Side-chain preferences of an antibody Fv designed against a LuxR-type domain

The target is an HTH luxR-type domain-containing protein from an unclassified Mesorhizobium, or one domain of it: MPSPTILTRLFDLSPAEARLAAALASGDSLGVAATNANITYRTASTYLGRIFDKTGTHHQAQLVALLKGAYVPVAPSKGE

The starting binder is an antibody Fv: VH: EVHLVESGGGLVQPGRSLRLSCAASGFTLSRYLMHWVRQAPGKGLEWVSDIFGFTGFKGYADSVKGRFTVSRDNAKNSLYLQMNSLRGEDTAIYYCAKASRYPDPGGLYGMDVWGQGTTVTVSS VL: DIQMTQSPILLSASVGDRVTITCRASQSIGYGLNWYQQRTNGSPRLLIYAASKLASGVPSRFSGSGSGTDFTLTINSLQPDDEADYYCQQVSADIPTTFGAGTRLEIK

Here is the predicted structure of the unmutated complex.
């Protein structure tokens, strides 16, 4: 599992975003990850959107696979 | 061809209910933070509600909490606002708005696409 | 709650003028400040996001500056089509967004 420091450098995540991404990749739900990070679910929702944009993913399963090195992410579409 | 179209406004009596719709085209609505914003006659913009992309987390202004419910239907690519127990102060043009793409580092969302609005009048 | 105070409430200026509209947040919001234009009978239009970044299709005579609590929108070389209401908006990761009360810009 990549450290938050590696995630920060690889995807230009903030420290908070990298910690949340790492928690999700280790199997935490968003609610659990938010509670452990002492942030609200609203804040966690905001950070998750930023993580998706910066990693080129658009749902959690895709993000987890990327962070575990299992597959190449699909780039997000610009509108339809 | 990104655009939003609100509908469902009208004249209603106080205490009644109304449901607004916002049809989105040119983008996948569930991937974006979506807002309802209203503007009373001759007044400024007032944020009403939002619903987060992906998580579906919902927020409400204190003035509407407990009376209004935001929702979306991903199959129809549409946003809704259920307005119950309407009051005179709810009279306004109601806009739906799309937040921009999740931003660069440290960035923050702007509402980059707005509909034309739908008018709700609450009057005896 | 974060309150946004705009000034002036009403501004009158001539074509070609440089005008400034200010917005103050009741607590620090970093760069989480957007500006909108709304012409008579029109929908709001995003002008500036992240305090200073110009939205797509917005003329470069519009600019934004500031951080923390104090923010400005500047219009250089005012044009007739700039007659509108202008709103600031605070955006934060952890609290709901709010708008300022607005500034009406009239062209003499």
């Amino acid at each position: 599992m990549p450290s938050p420091t590696i995630l920060t450098r690889l995807f230009d995540l903030s420290p908070a975003e990298a910690r949340l991404a790492a928690a999700l990749a280790s199997g935490d739900s968003l609610g659990v990850a938010a509670t452990n990070a002492n942030i609200t679910y609203r804040t966690a929702s905001t950070y998750l959107g930023r993580i998706f944009d910066k990693t080129g993913t658009h749902h959690q399963a895709q993000l987890v696979a990327l962070l575990k090195g299992a597959y190449v992410p699909v780039a997000p579409s610009k509108g339809e | 061809e990104v655009h939003l179209v609100e509908s469902g406004g009208g004249l209603v009596q106080p205490g009644r209910s109304l449901r607004l719709s916002c049809a989105a085209s040119g983008f996948t609505l569930s991937r974006y933070l979506m807002h309802w914003v209203r503007q009373a006659p001759g007044k400024g913009l007032e944020w009403v509600s939002d619903i987060f992309g992906f998580t579906g987390f919902k927020g409400y202004a204190d003035s509407v909490k407990g009376r209004f419910t935001v929702s979306r239907d991903n199959a129809k690519n549409s946003l809704y606002l259920q307005m119950n127990s309407l009051r005179g102060e709810d009279t306004a043009i109601y806009y739906c708005a799309k937040a921009s793409r999740y931003p660069d580092p440290g960035g923050l969302y702007g509402m980059d696409v707005w509909g034309q609005g739908t008018t709700v009048t609450v009057s005896s | 709650d974060i309150q946004m105070t705009q000034s002036p409430i009403l501004l009158s200026a001539s074509v070609g003028d440089r005008v400034t509209i200010t917005c103050r947040a009741s607590q620090s919001i970093g760069y989480g400040l957007n500006w909108y234009q709304q012409r008579t009978n029109g929908s709001p239009r995003l002008l500036i996001y992240a305090a200073s970044k110009l939205a797509s299709g917005v003329p470069s005579r519009f600019s934004g500056s500031g951080s923390g609590t104090d923010f400005t929108l500047t219009i250089n070389s005012l044009q007739p089509d700039d007659e509108a209401d202008y709103y600031c908006q605070q955006v934060s990761a952890d609290i709901p967004t709010t708008f300022g009360a607005g500034t009406r810009l009239e062209i003499k």

The site is largely helical. With each chain numbered sequentially, heavy Asp50 and Arg101 form salt bridges with target Arg42 and Asp53, respectively. Heavy Phe52, Phe54 and Phe57 cover a surface running from target Tyr41 to the loop residue His58, while the light chain meets target Arg42 and Thr46. Nothing here is measured; all structures and outcomes are computed. Each round mutates the best design so far, called the template.

Round 1 introduces glutamate in place of heavy Tyr102, isoleucine in place of light Ala93 and threonine in place of light Ile95. Predicted affinity worsens. Light Ala93 lies against target Thr46 and hydrogen-bonds to it through the backbone, an arrangement a branched side chain may crowd. The variant has no reliable pose, so its new contacts are unknown.

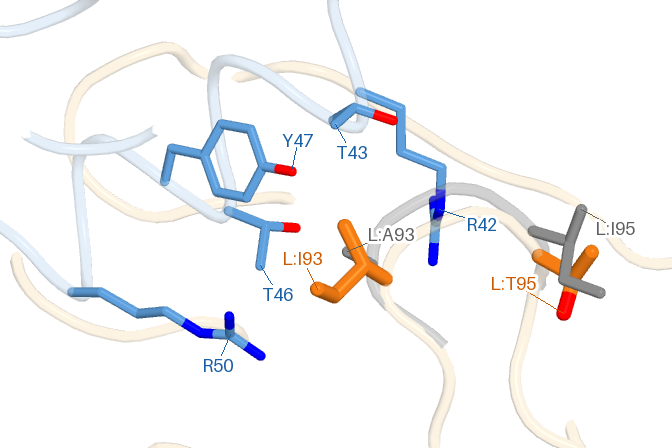
Light Ala93 to isoleucine and Ile95 to threonine near target Arg42 and Thr46, with old side chains gray, new ones orange and target residues blue. Only one of the repeated predictions is pictured each time, with dashes for its possible hydrogen bonds; the text follows the consensus of the predictions, so the two can differ.

For round 2, with asparagine in place of heavy Arg101, histidine in place of heavy Tyr102 and aspartate in place of light Pro96, computed binding strength shrinks. No dependable pose emerges. Short, neutral asparagine cannot reproduce the salt bridge to target Asp53, which may contribute.

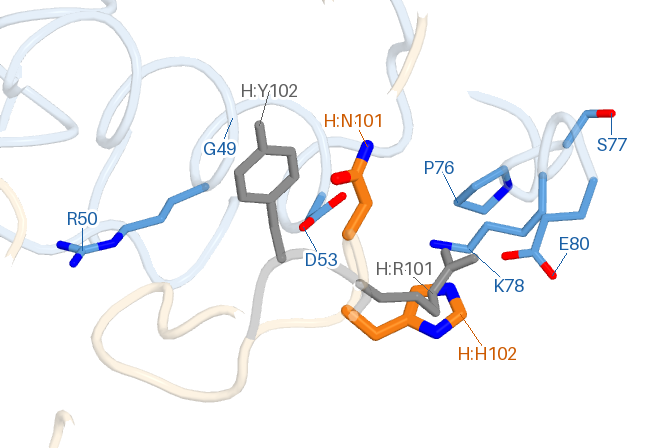
Heavy Arg101 to asparagine and Tyr102 to histidine, with target Gly49, Arg50 and Asp53.

With threonine in place of heavy Tyr102, isoleucine in place of heavy Pro105 and glutamate in place of light Pro96, the round 3 binder is predicted to hold the target about as firmly. The heavy positions give up only glancing contacts, and the glutamate grazes target Arg42 where proline packed. New packing of heavy Thr55 on target Leu30 and heavy Pro103 on target Asp53 may compensate. The template is unchanged.

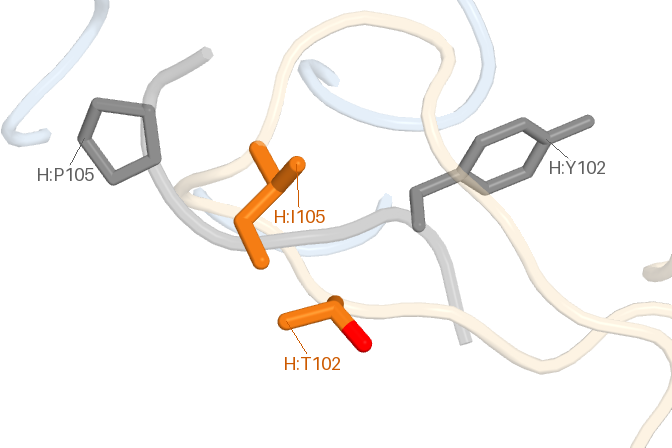
Heavy Tyr102 to threonine and Pro105 to isoleucine, with the old binder laid onto the new pose.

The computed verdict on round 4, with aspartate in place of heavy Phe54, tyrosine in place of heavy Gly107 and isoleucine in place of light Pro96, is weaker binding. The original ring rests against target Phe52 and His58, an aromatic patch that probably suits a small carboxylate poorly. The variant cannot be placed with confidence.

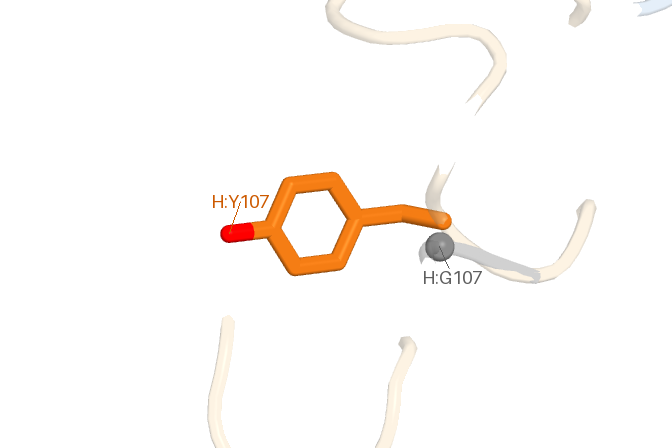
Heavy Gly107 to tyrosine, overlaid on the template's pose.

In round 5, with glutamate in place of heavy Phe54 and asparagine in place of both light Asp94 and Ile95, binding is expected to deteriorate. The original light residues only brush the target, so suspicion again falls on exchanging a ring for an acid, although the new pose is uncertain.

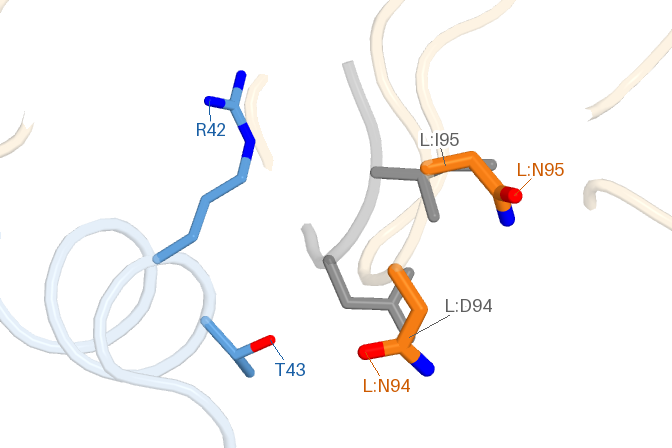
Light Asp94 and Ile95 to asparagine, beside target Arg42 and Thr43.

Round 6 brings histidine in place of heavy Phe52, tyrosine in place of heavy Pro105 and threonine in place of light Ile95. Modelled affinity falls. Heavy Phe52 spans target Arg42, Ser45 and Thr46, and a smaller, more polar ring may cover them less well. No trustworthy pose is available to check this.

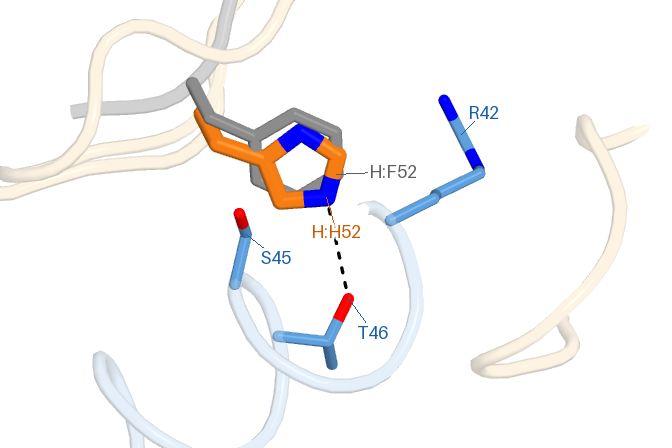
Heavy Phe52 to histidine, with target Arg42, Ser45 and Thr46.

For round 7, with glutamine in place of heavy Leu33, tyrosine in place of heavy Phe54 and aspartate in place of light Gly30, predicted binding strength grows. Tyrosine preserves the aromatic packing on target Phe52 and His58. Glutamine just reaches target Arg42, whereas leucine had no stable contact, and light position 30 stays out of contact. These small differences do not identify the source of the gain. All three mutations enter the template.

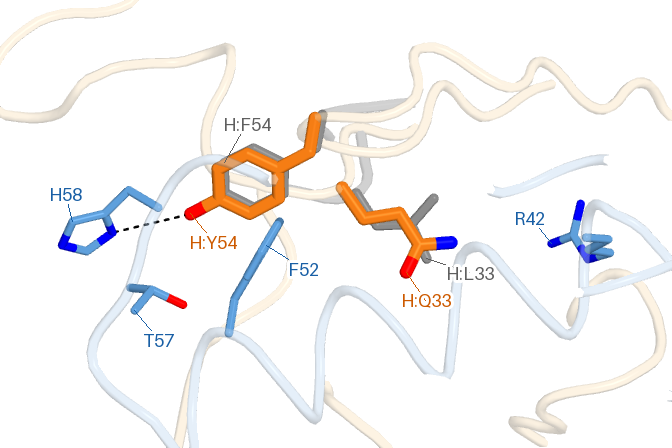
Heavy Phe54 to tyrosine and Leu33 to glutamine, with target Arg42, Phe52 and His58.

With phenylalanine in place of heavy Thr55, leucine in place of heavy Arg101 and proline in place of light Ile95, the round 8 binder is modelled to hold far less firmly than the new template. There, heavy Thr55 touches target Leu30 and hydrogen-bonds to target Ser45, while heavy Arg101 pairs with target Asp53. Neither hydrophobic replacement can supply these polar bonds, which may explain why no convincing pose is found.

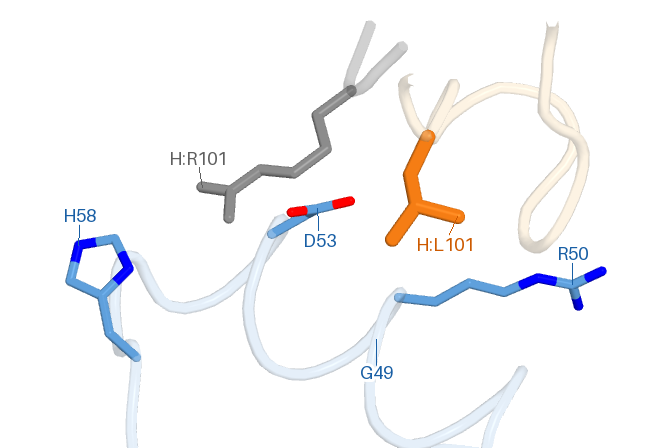
Heavy Arg101 to leucine, near target Gly49, Arg50 and Asp53.

The prediction for round 9, with lysine in place of heavy Arg31, threonine in place of heavy Tyr54 and tyrosine in place of heavy Gly107, is much weaker binding. Heavy Arg31 and Tyr54 both lean on target His58. Lysine keeps the charge, but both flat groups disappear, plausibly undoing that packing. The resulting interface is unresolved.

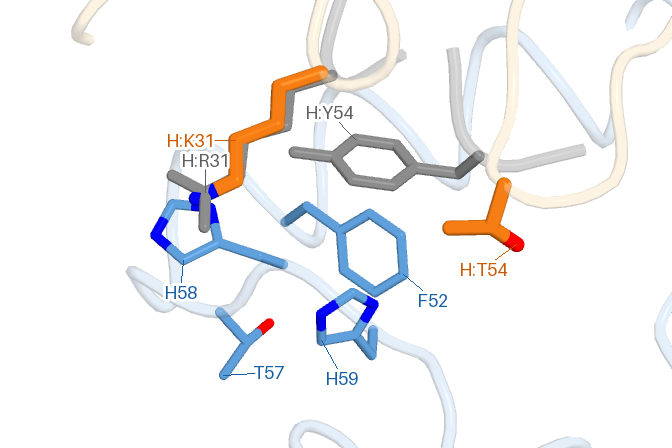
Heavy Tyr54 to threonine and Arg31 to lysine, with target Phe52 and His58.

In round 10, with tyrosine in place of both heavy Phe52 and Leu108 and isoleucine in place of heavy Pro105, binding is expected to deteriorate sharply. Of the three original residues, only heavy Phe52 consistently touches the target. Its niche against target Arg42, Ser45 and Thr46 may lack room for a hydroxyl, though without a secure pose the added bulk at heavy position 108 is also suspect.

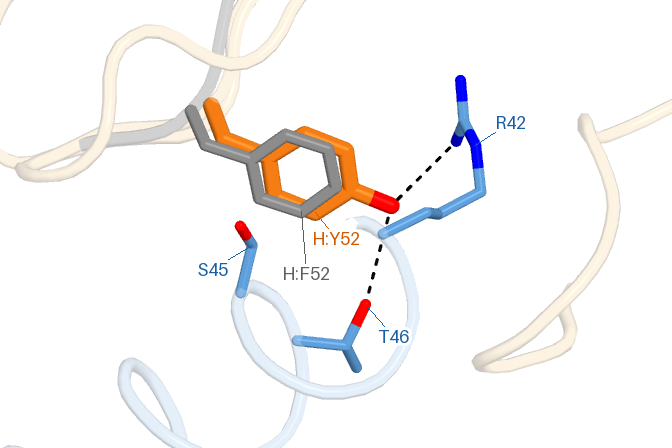
Heavy Phe52 to tyrosine, beside target Arg42, Ser45 and Thr46.

Round 11 puts glutamine in place of heavy Asp50, methionine in place of heavy Thr55 and glutamate in place of light Pro96. Predicted affinity drops steeply, and the pose is indeterminate. The same glutamate was tolerated in round 3, so the likelier causes are removal of the charge facing target Arg42 and of the hydroxyl facing target Ser45.

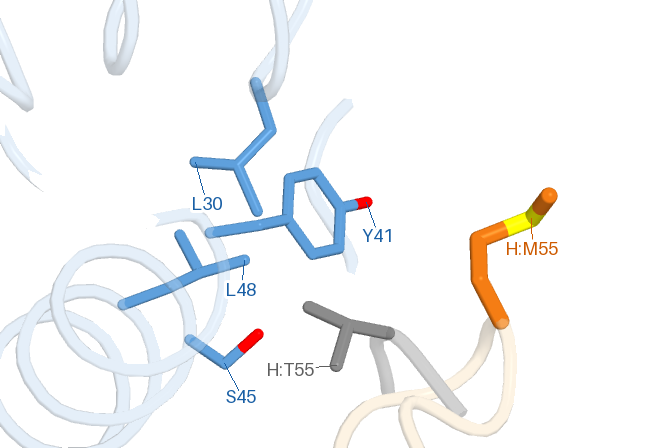
Heavy Thr55 to methionine, among target Leu30, Tyr41, Ser45 and Leu48.

For round 12, with leucine in place of heavy Tyr54, isoleucine in place of light Ala93 and glutamate in place of light Asp94, computed binding strength shrinks greatly. No clear pose remains, and each mutation could contribute. Leucine lacks the ring, isoleucine adds bulk beside target Thr46, and glutamate lengthens a residue that hydrogen-bonds to target Thr43 in this template.

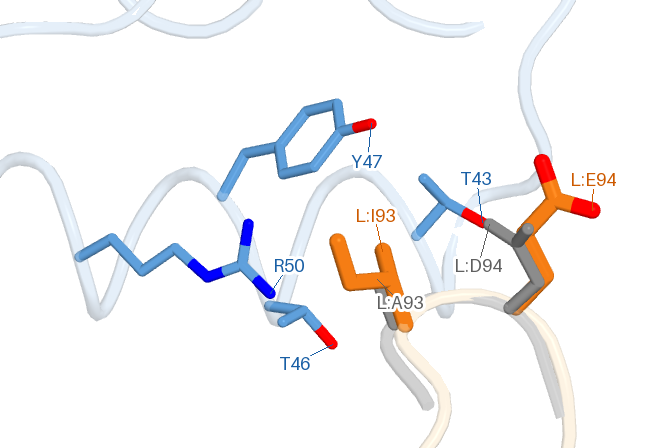
Light Ala93 to isoleucine and Asp94 to glutamate, with target Thr43, Thr46 and Tyr47.

With asparagine in place of heavy Thr55, alanine in place of heavy Gly59 and proline in place of light Ile95, the round 13 binder is predicted to hold far less firmly. Asparagine can hydrogen-bond but may not match threonine's fit against target Leu30 and Ser45. The other two positions only skim target Arg42, yet removing glycine or adding proline could reshape their loops. The new contacts cannot be assigned.

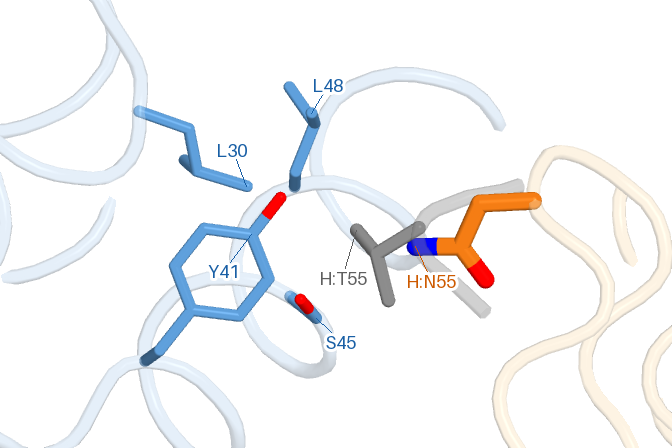
Heavy Thr55 to asparagine, near target Leu30 and Ser45.

The modelled verdict on round 14, with methionine in place of heavy Phe57, asparagine in place of heavy Tyr109 and lysine in place of light Pro96, is far poorer binding. In the template, heavy Phe57 lies against target Tyr41 and Arg42, and heavy Tyr109 hydrogen-bonds to target Asp53. The variant, which lacks a settled pose, loses both rings and may suffer repulsion between lysine and target Arg42.

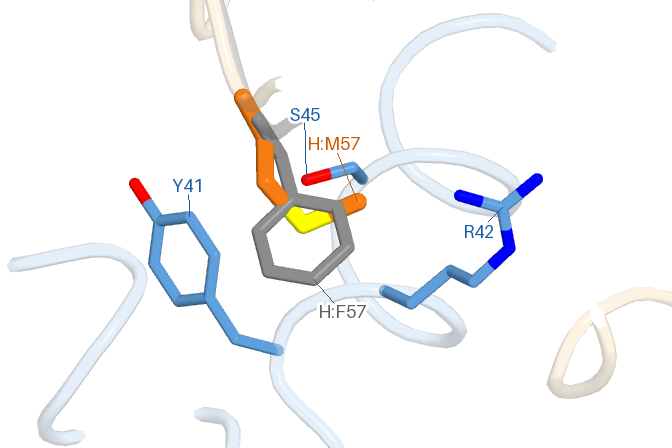
Heavy Phe57 to methionine, with target Tyr41, Arg42 and Ser45.

In round 15, with phenylalanine in place of heavy Tyr102, serine in place of heavy Pro105 and glycine in place of light Tyr31, binding is expected to improve greatly. None of these positions makes a lasting target contact before or after. Instead, heavy Arg101 shifts its packing from target Asp53 to Gly49 and Arg50 while keeping its salt bridge, and heavy Gly107 gains a backbone hydrogen bond to target Arg50. The mutations may let the third heavy-chain binding loop settle differently, though none can be credited alone. All three join the template.

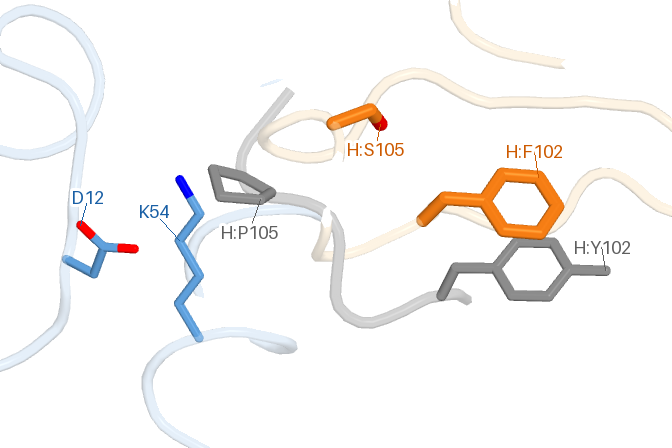
Heavy Tyr102 to phenylalanine and Pro105 to serine, with target Asp12 and Lys54.

Round 16 introduces valine in place of heavy Asp50, isoleucine in place of heavy Phe57 and tyrosine in place of light Ala93. Predicted affinity worsens severely, with no credible pose. Target Arg42 is deprived of both its charged partner and an aromatic neighbour, while tyrosine may be too large beside target Thr46.

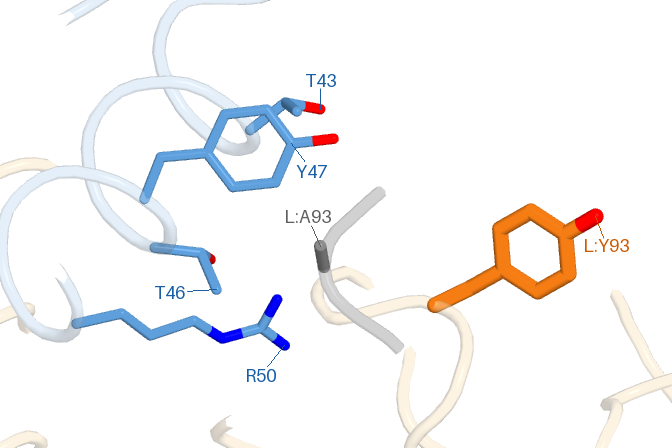
Light Ala93 to tyrosine, near target Thr43, Thr46, Tyr47 and Arg50.

The best design is therefore that of round 15, carrying heavy Gln33, Tyr54, Phe102 and Ser105 with light Asp30 and Gly31. It is predicted to bind far better than the start, and its interface is modelled with moderate confidence. Its sequence is: VH: EVHLVESGGGLVQPGRSLRLSCAASGFTLSRYQMHWVRQAPGKGLEWVSDIFGYTGFKGYADSVKGRFTVSRDNAKNSLYLQMNSLRGEDTAIYYCAKASRFPDSGGLYGMDVWGQGTTVTVSS VL: DIQMTQSPILLSASVGDRVTITCRASQSIDGGLNWYQQRTNGSPRLLIYAASKLASGVPSRFSGSGSGTDFTLTINSLQPDDEADYYCQQVSADIPTTFGAGTRLEIK

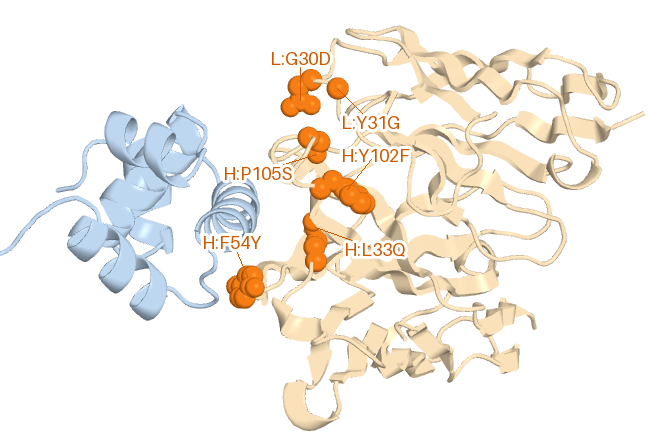
The final complex, with the target pale blue, the binder pale orange and side chains that differ from the start as orange spheres.

Because the mutations always come in groups, preferences at single positions remain inferences. The predictions favor two charge pairs, heavy Asp50 with target Arg42 and heavy Arg101 with target Asp53. They also favor aromatic packing, with phenylalanine at heavy positions 52 and 57 around target Arg42, and tyrosine or phenylalanine at heavy position 54 against target Phe52 and His58. Compact hydrogen-bonding residues suit the target's hydroxyl-bearing ones: heavy Thr55 at Ser45, light Ala93 through its backbone at Thr46, and light Asp94 at Thr43. Heavy Gly107 adds a backbone bond to target Arg50.

The predictions disfavor neutralizing either salt bridge, removing the contacting rings, making heavy Phe52 more polar or enlarging the compact residues. They favor keeping this core chemistry and varying the surrounding loop positions, including those that make no direct contact with the target.